Nanobody substitutions against the exodeoxyribonuclease 7 small subunit

A glycine within a helix is the most distinctive residue of this site on the exodeoxyribonuclease 7 small subunit from a Clostridiales bacterium. Having no side chain, it leaves room among its bulkier neighbours. All structures and binding outcomes here were computed, with each verdict drawn from a predicted interface and none from an experiment.

Target sequence: MAEKRKKEPEKMTFEEASARLEEIVNTLETGAEPLDKMLALYEEGTALLRRANALLSDAEARVQKVTPEGETVPFEG

Starting nanobody: QVKLEESGGGLVQAGRSLRLSCAASEHTFIFYNMGWFRQAPGKERESVAVIGFHGGGTSYADSVKGRFTISRDNAKKTLYLQMNSLKPEDTAVYYCAARLLFRSSFTSWGQGTQVTVSS

Here is the predicted structure of the unmutated complex.
Amino acid sequence: MAEKRKKEPEKMTFEEASARLEEIVNTLETGAEPLDKMLALYEEGTALLRRANALLSDAEARVQKVTPEGETVPFEG
Amino acid sequence: QVKLEESGGGLVQAGRSLRLSCAASEHTFIFYNMGWFRQAPGKERESVAVIGFHGGGTSYADSVKGRFTISRDNAKKTLYLQMNSLKPEDTAVYYCAARLLFRSSFTSWGQGTQVTVSS
Repeated sequence: MAEKRKKEPEKMTFEEASARLEEIVNTLETGAEPLDKMLALYEEGTALLRRANALLSDAEARVQKVTPEGETVPFEG
Repeated sequence: QVKLEESGGGLVQAGRSLRLSCAASEHTFIFYNMGWFRQAPGKERESVAVIGFHGGGTSYADSVKGRFTISRDNAKKTLYLQMNSLKPEDTAVYYCAARLLFRSSFTSWGQGTQVTVSS
């Protein structure tokens, strides 16, 4: 019944994913839950990290598209 | 909050190298972006280098680019700062710091390790 997390990570805003991740990390650091629950929270946390990272990468791509001078290539320096 | 402890500081001659380590006590380390900061006497604390939770997304202060390298080993819950070609102006207390991905500021800090670079 881990479905309540359900595929919603893909639909979460950055703020939603961030808030849930903070809650999970706090819980994991207190160690107050049974082992199976802690493992499930760890897995949910890693999924939220992936979601949050995807949102950041997407935002970065949009900024580059709006500002063409920002050719994404490493500047020849 | 993740607990952080720096090590590896000391007195070193200019031109030499030093490697700082920061050990995290919690397996939650993998959820944190990390950074090294430093504070010289009479100056404000400044960012030296930052690294993302996945080991990428590194950024460096201009004064250390090309000389310092930040890295992390998530299996060992350890953050590193390799400091090459040290200069007297690198003398400072160096702090390890952590923040969750979405935070604008670092919320967990180590106690600091002194690095002194003599000419």

Numbering runs sequentially along each chain, without an antibody scheme. At the start, the binder's CDR1 lay against target V25, L28, E29 and Y42, with binder F31 over the glycine, G45. CDR2 reached target L49 and N53, and CDR3 covered target F14, S18, E22, A52 and L56. Each variant was built on, and compared with, the best design so far, called the incumbent.

1. The first variant changed G to N at position 52 and H to D at position 54, both in CDR2. Computed binding went up, and it became the incumbent. Position 52 had no steady target contact before or after, and D54 gave up the histidine's faint touch on target N53. The pose shifted, with binder L101 taking over from F31 against target L49. Neither new side chain held the target, so the benefit may have been indirect.

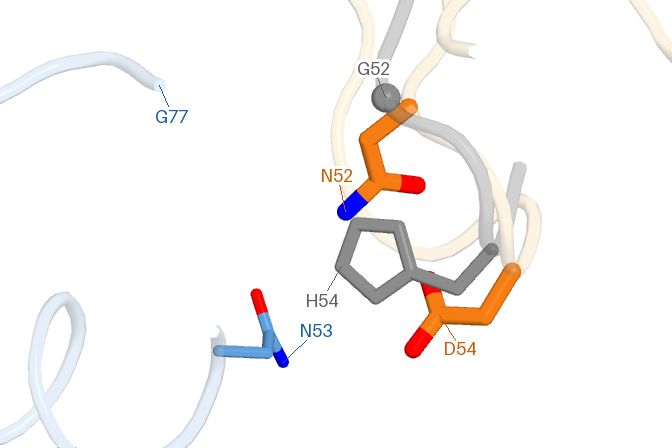
G to N at 52 and H to D at 54 near target N53 and G77, with old side chains in gray, new ones in orange and target residues in blue. These views use one predicted model apiece and draw its polar contacts as dashes; only those that persist from model to model count as bonds in the text.

2. Y to S at position 32 in CDR1 came with F to L at position 53 in CDR2. The pair was predicted to impair binding severely. Binder Y32 had rested on target V25 and hydrogen-bonded to E29, while binder F53 had lain against target L49 and N53. The variant could not be placed reliably. Serine is much shorter than tyrosine and leucine lacks a flat ring, so either loop may have lost its hold.

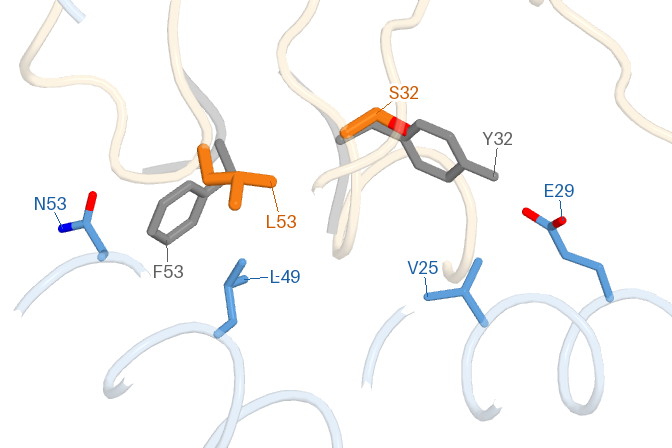
Y to S at 32 and F to L at 53, laid onto the earlier pose, with target V25, E29, L49 and N53.

3. F to L at position 31 in CDR1 was paired with F to D at position 53 in CDR2. Predicted affinity fell sharply. Binder F31 had filled the space lined by target L21, V25, L28, Y42, G45 and T46, and no dependable pose remained to show where leucine would sit. Shrinking that side chain and putting a charge beside the greasy target L49 were both plausible causes.

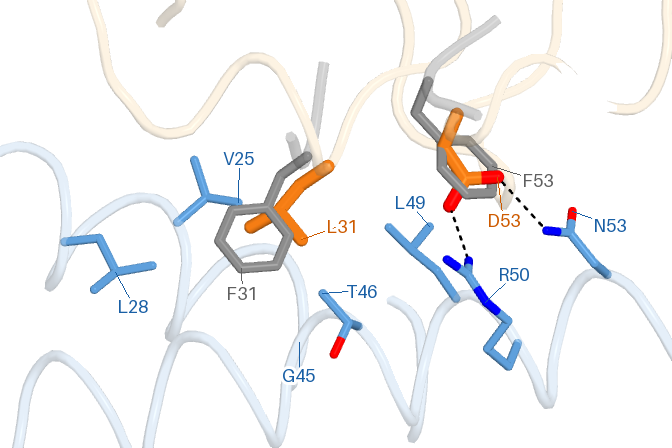
F to L at 31 and F to D at 53, with target V25, L28, G45, L49 and N53.

4. Within CDR1, H to M at position 27 accompanied I to A at position 30. The modelled interaction got stronger, and both substitutions were carried forward. M27 settled against target Y42, which the histidine had only grazed. A30 gave up the isoleucine's firmer contact there and just brushed target Y42 and L49. As the pose shifted, binder F31 regained target L49 and left T46. Flexible, nonpolar methionine probably suited the tyrosine ring, though its effect could not be separated from alanine's.

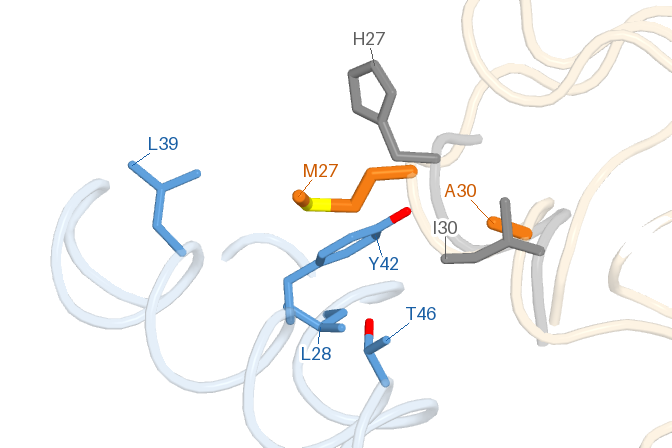
H to M at 27 and I to A at 30, with target L28, L39, Y42 and T46.

5. This variant combined F to L at position 31 in CDR1 with R to V at position 103 in CDR3. Computed binding went down steeply. In a shifted pose, L31 still met target V25, Y42 and L49 but no longer reached L21, L28 or G45. V103 found no lasting contact where arginine had formed a salt bridge with target E22. An underfilled hollow and the loss of a polar partner for the glutamate may both have contributed.

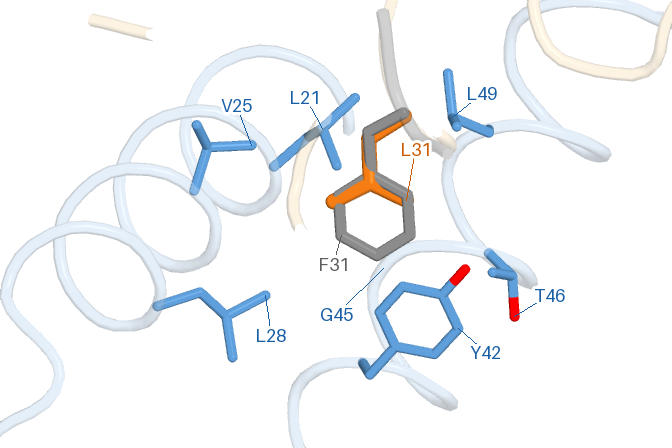
F to L at 31, with target L21, V25, L28, Y42, G45 and L49.

6. F to N at position 31 in CDR1 and L to Y at position 101 in CDR3 were expected to hurt binding badly. Binder F31 had occupied the hollow over target G45, and L101 had lain along target L49, A52, N53 and L56. No convincing pose emerged. Small, polar asparagine would be a poor match for the hollow, and tyrosine may have been too bulky for the leucine's place.

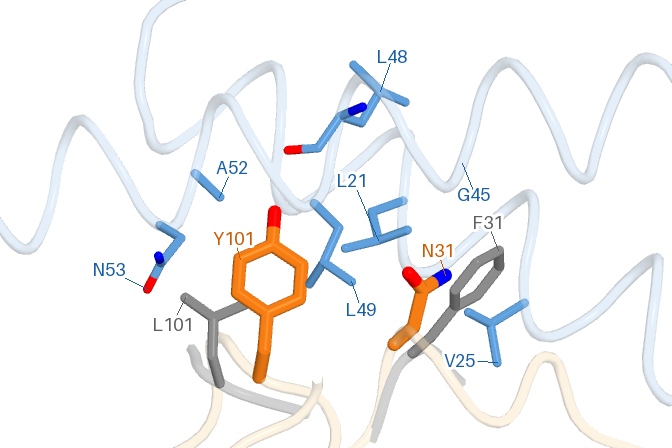
F to N at 31 and L to Y at 101, laid onto the earlier pose, with target L21, V25, G45, L49, A52 and N53.

7. In CDR3, R to K at position 99 went in with L to V at position 101. Predicted affinity fell. K99 grazed target T72, whereas arginine had made no steady contact. V101 kept target L49 and A52 but lost N53 and L56. Nearby, binder L100 took over target E22 from F102, which picked up A17, and binder F31 regained target T46. Valine's shorter reach was a likely cost, although it was not tested alone.

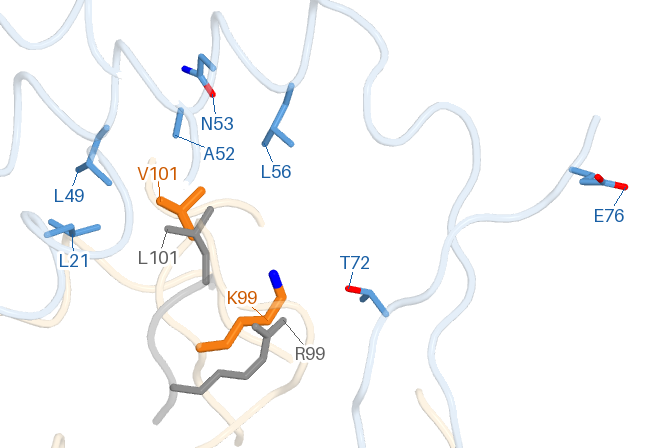
R to K at 99 and L to V at 101, with target L49, A52, N53, L56 and T72.

8. With T to D at position 28 and A to I at position 30, both in CDR1, the modelled interaction got much weaker. Binder T28 had nestled against target V25, L28 and E29 and hydrogen-bonded to that glutamate, while A30 had made only light contact. The variant had no trustworthy pose. Earlier designs had accommodated isoleucine at 30, so suspicion fell more on aspartate, which would put a negative charge beside target E29.

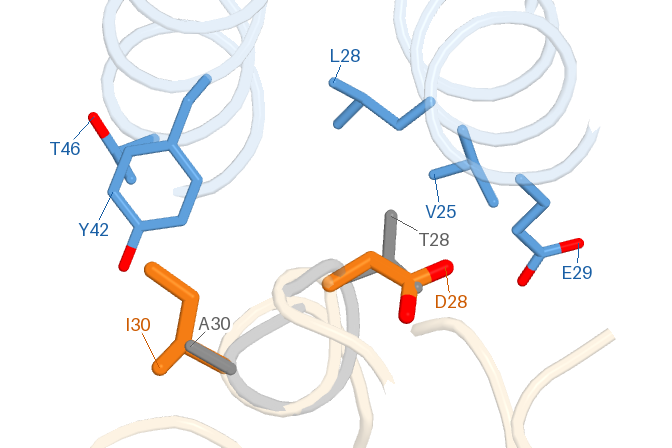
T to D at 28 and A to I at 30, with target V25, L28, E29 and Y42.

9. R to P at position 99 and F to H at position 106, both in CDR3, were predicted to impair binding heavily. Position 99 still made no steady contact. H106 lay against target E22 and hydrogen-bonded to it, replacing a faint touch on target G77. The pose moved: binder L101 lost target N53 and L56, binder F102 traded target S18 for L56, and binder L100 gained target E22. Proline restricts the backbone and may have reshaped the loop at a cost the new bond could not repay.

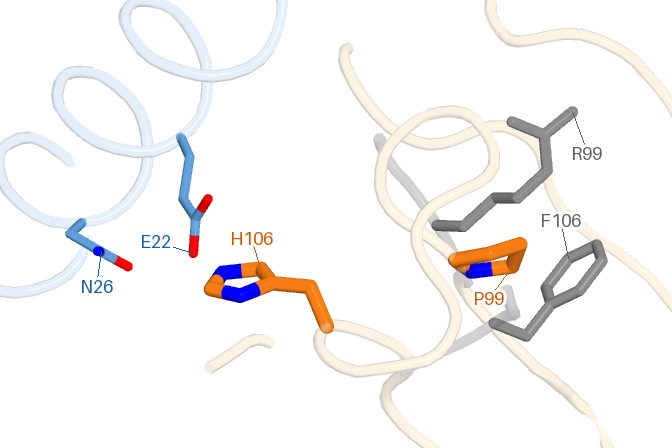
R to P at 99 and F to H at 106, with the old binder laid onto the new pose, near target E22 and N26.

10. Next came F to T at position 31 in CDR1 and L to E at position 101 in CDR3. Computed binding dropped a long way. The old side chains had covered the hollow over target G45 and the stretch from target L49 to L56, and the variant found no reliable placement. Threonine probably left the hollow largely empty, while glutamate would bring a charge onto a mostly nonpolar surface.

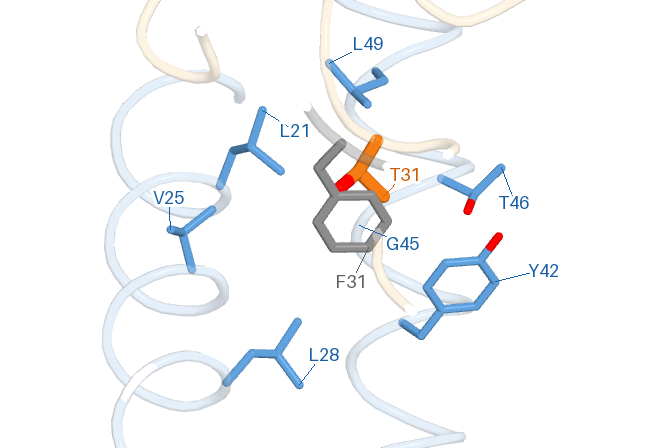
F to T at 31, with target L21, V25, L28, Y42, G45 and L49.

11. Y to W at position 32 in CDR1, together with F to Y at position 106 in CDR3, was expected to hurt binding. W32 only skimmed target V25 and E29, losing the tyrosine's hydrogen bond to E29. Y106 lost the slight contact with target G77, while binder M27 gained one with target L28. The missing hydrogen bond seemed the likelier cause, since tryptophan has no hydroxyl to offer the glutamate.

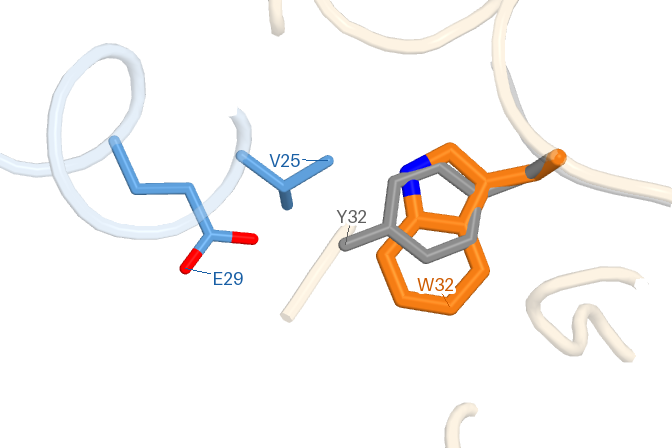
Y to W at 32, with target V25 and E29.

12. F to T at position 31 in CDR1 was tried with L to F at position 100 in CDR3. Predicted affinity fell markedly. Binder F31 had been embedded among the residues around target G45, whereas L100 had merely brushed target V25. The prediction gave no credible pose. Threonine at 31 had now met this fate with different partners, which implicated it without clearing the larger ring at 100.

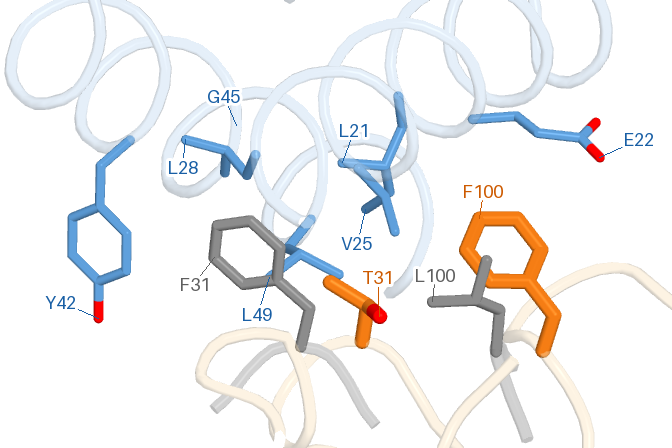
F to T at 31 and L to F at 100, with target L21, E22, V25, Y42, G45 and L49.

13. In CDR3, F to M at position 102 was joined by R to H at position 103. The pair was predicted to improve binding and gave a new incumbent. M102 kept the phenylalanine's contacts with target F14, S18 and L21 but released E22. H103 replaced the salt bridge to target E22 with a hydrogen bond, and binder L101 gained target F14. Methionine's flexibility may have let the loop fit more snugly, and the glutamate apparently did not require a salt bridge.

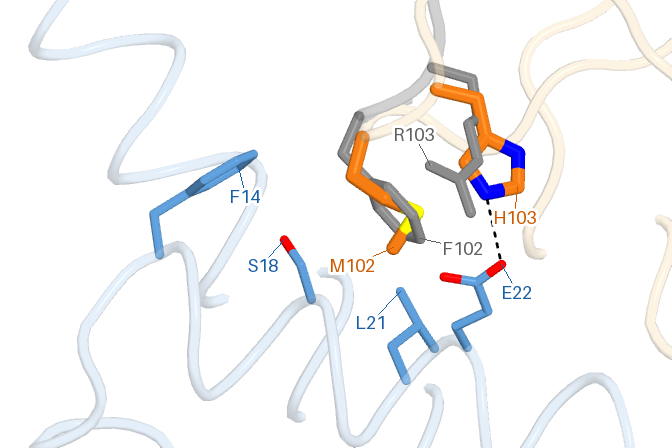
F to M at 102 and R to H at 103, with target F14, S18, L21 and E22.

14. F to L at position 31 in CDR1 and L to V at position 100 in CDR3 made the modelled interaction far weaker. L31 retained target V25, Y42, G45 and L49 but lost L28, while V100 kept target V25 and added L21. The pose shifted, and binder T28, F53 and L101 lost target V25, N53 and F14, respectively. New contacts, including a backbone hydrogen bond from binder M27 to target Y42, did not compensate. Leucine may have been too small to seat CDR1 as the ring had.

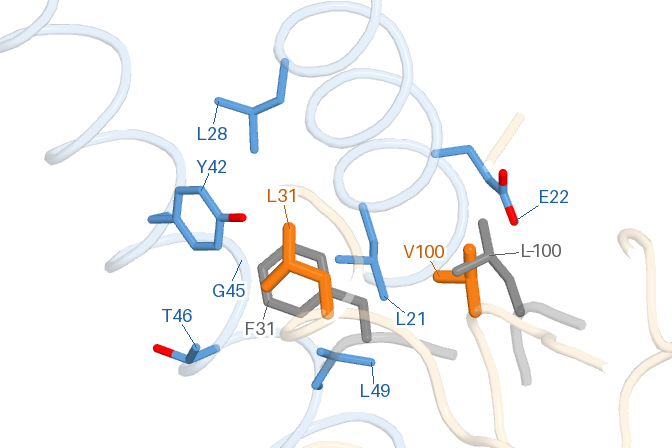
F to L at 31 and L to V at 100, with target L21, L28, Y42, G45 and L49.

15. T to Y at position 28 in CDR1 was combined with F to V at position 53 in CDR2. Computed binding went down drastically. Binder T28 had fitted against target V25, L28 and E29, and binder F53 had covered target L49 and N53. No pose could be trusted afterwards. Tyrosine may have crowded the threonine's niche, and valine may have been too short to replace the ring.

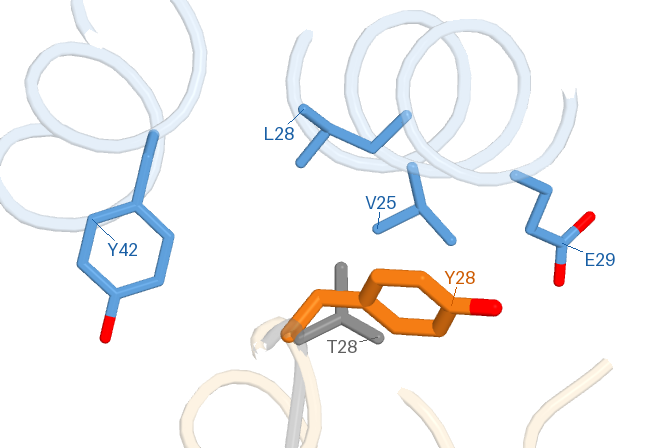
T to Y at 28, with target V25, L28, E29 and Y42.

16. In CDR1, A to Y at position 30 came with F to Y at position 31. Predicted affinity fell greatly. Y30 pressed on target L49, which alanine had only brushed. Y31 kept the phenylalanine's contacts, added target L21 and T46, and hydrogen-bonded to the backbone of target Y42 and T46, while binder T28 lost target V25. These mostly richer contacts did not explain the result. Burying a hydroxyl or crowding the loop might have been costly.

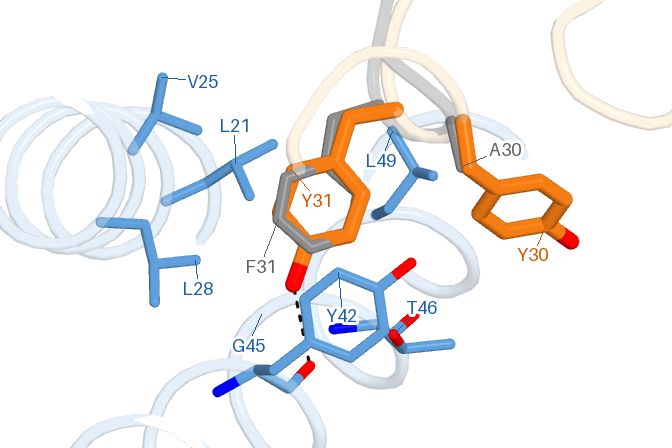
A to Y at 30 and F to Y at 31, with target L21, V25, Y42, G45, T46 and L49.

The best design overall was variant 13, carrying M27, A30, N52, D54, M102 and H103. Its predicted binding was far stronger than the starting nanobody's, and its interface was modelled with confidence.

Final sequence: QVKLEESGGGLVQAGRSLRLSCAASEMTFAFYNMGWFRQAPGKERESVAVINFDGGGTSYADSVKGRFTISRDNAKKTLYLQMNSLKPEDTAVYYCAARLLMHSSFTSWGQGTQVTVSS

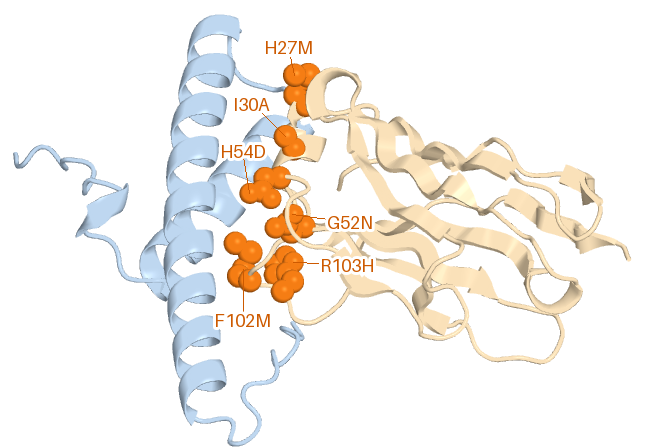
The final complex, with the target in pale blue, the binder in pale orange and side chains that differ from the start as orange spheres.

Substitutions always came in pairs, so preferences at single positions remain inferences. The predictions favored phenylalanine at binder position 31, over target G45 and between V25, L28, Y42 and L49. Every variant with a smaller or more polar residue there fared far worse. They also favored phenylalanine at binder 53 against target L49 and N53, leucine at binder 101 along target F14, L49 and A52, and leucine at binder 100 beside target V25. Methionine suited binder 27 against target Y42 and binder 102 against target F14, S18 and L21, with a small alanine at binder 30.

Around this nonpolar core, the predictions favored hydrogen-bond partners for the target's glutamates: binder T28, Y32 and the Q1 backbone for E29, and binder H103 for E22. They argued against acidic residues at binder 28, 53 or 101, bulky rings at 28 or 30, proline at 99, and shortening the side chains that cover the nonpolar surface.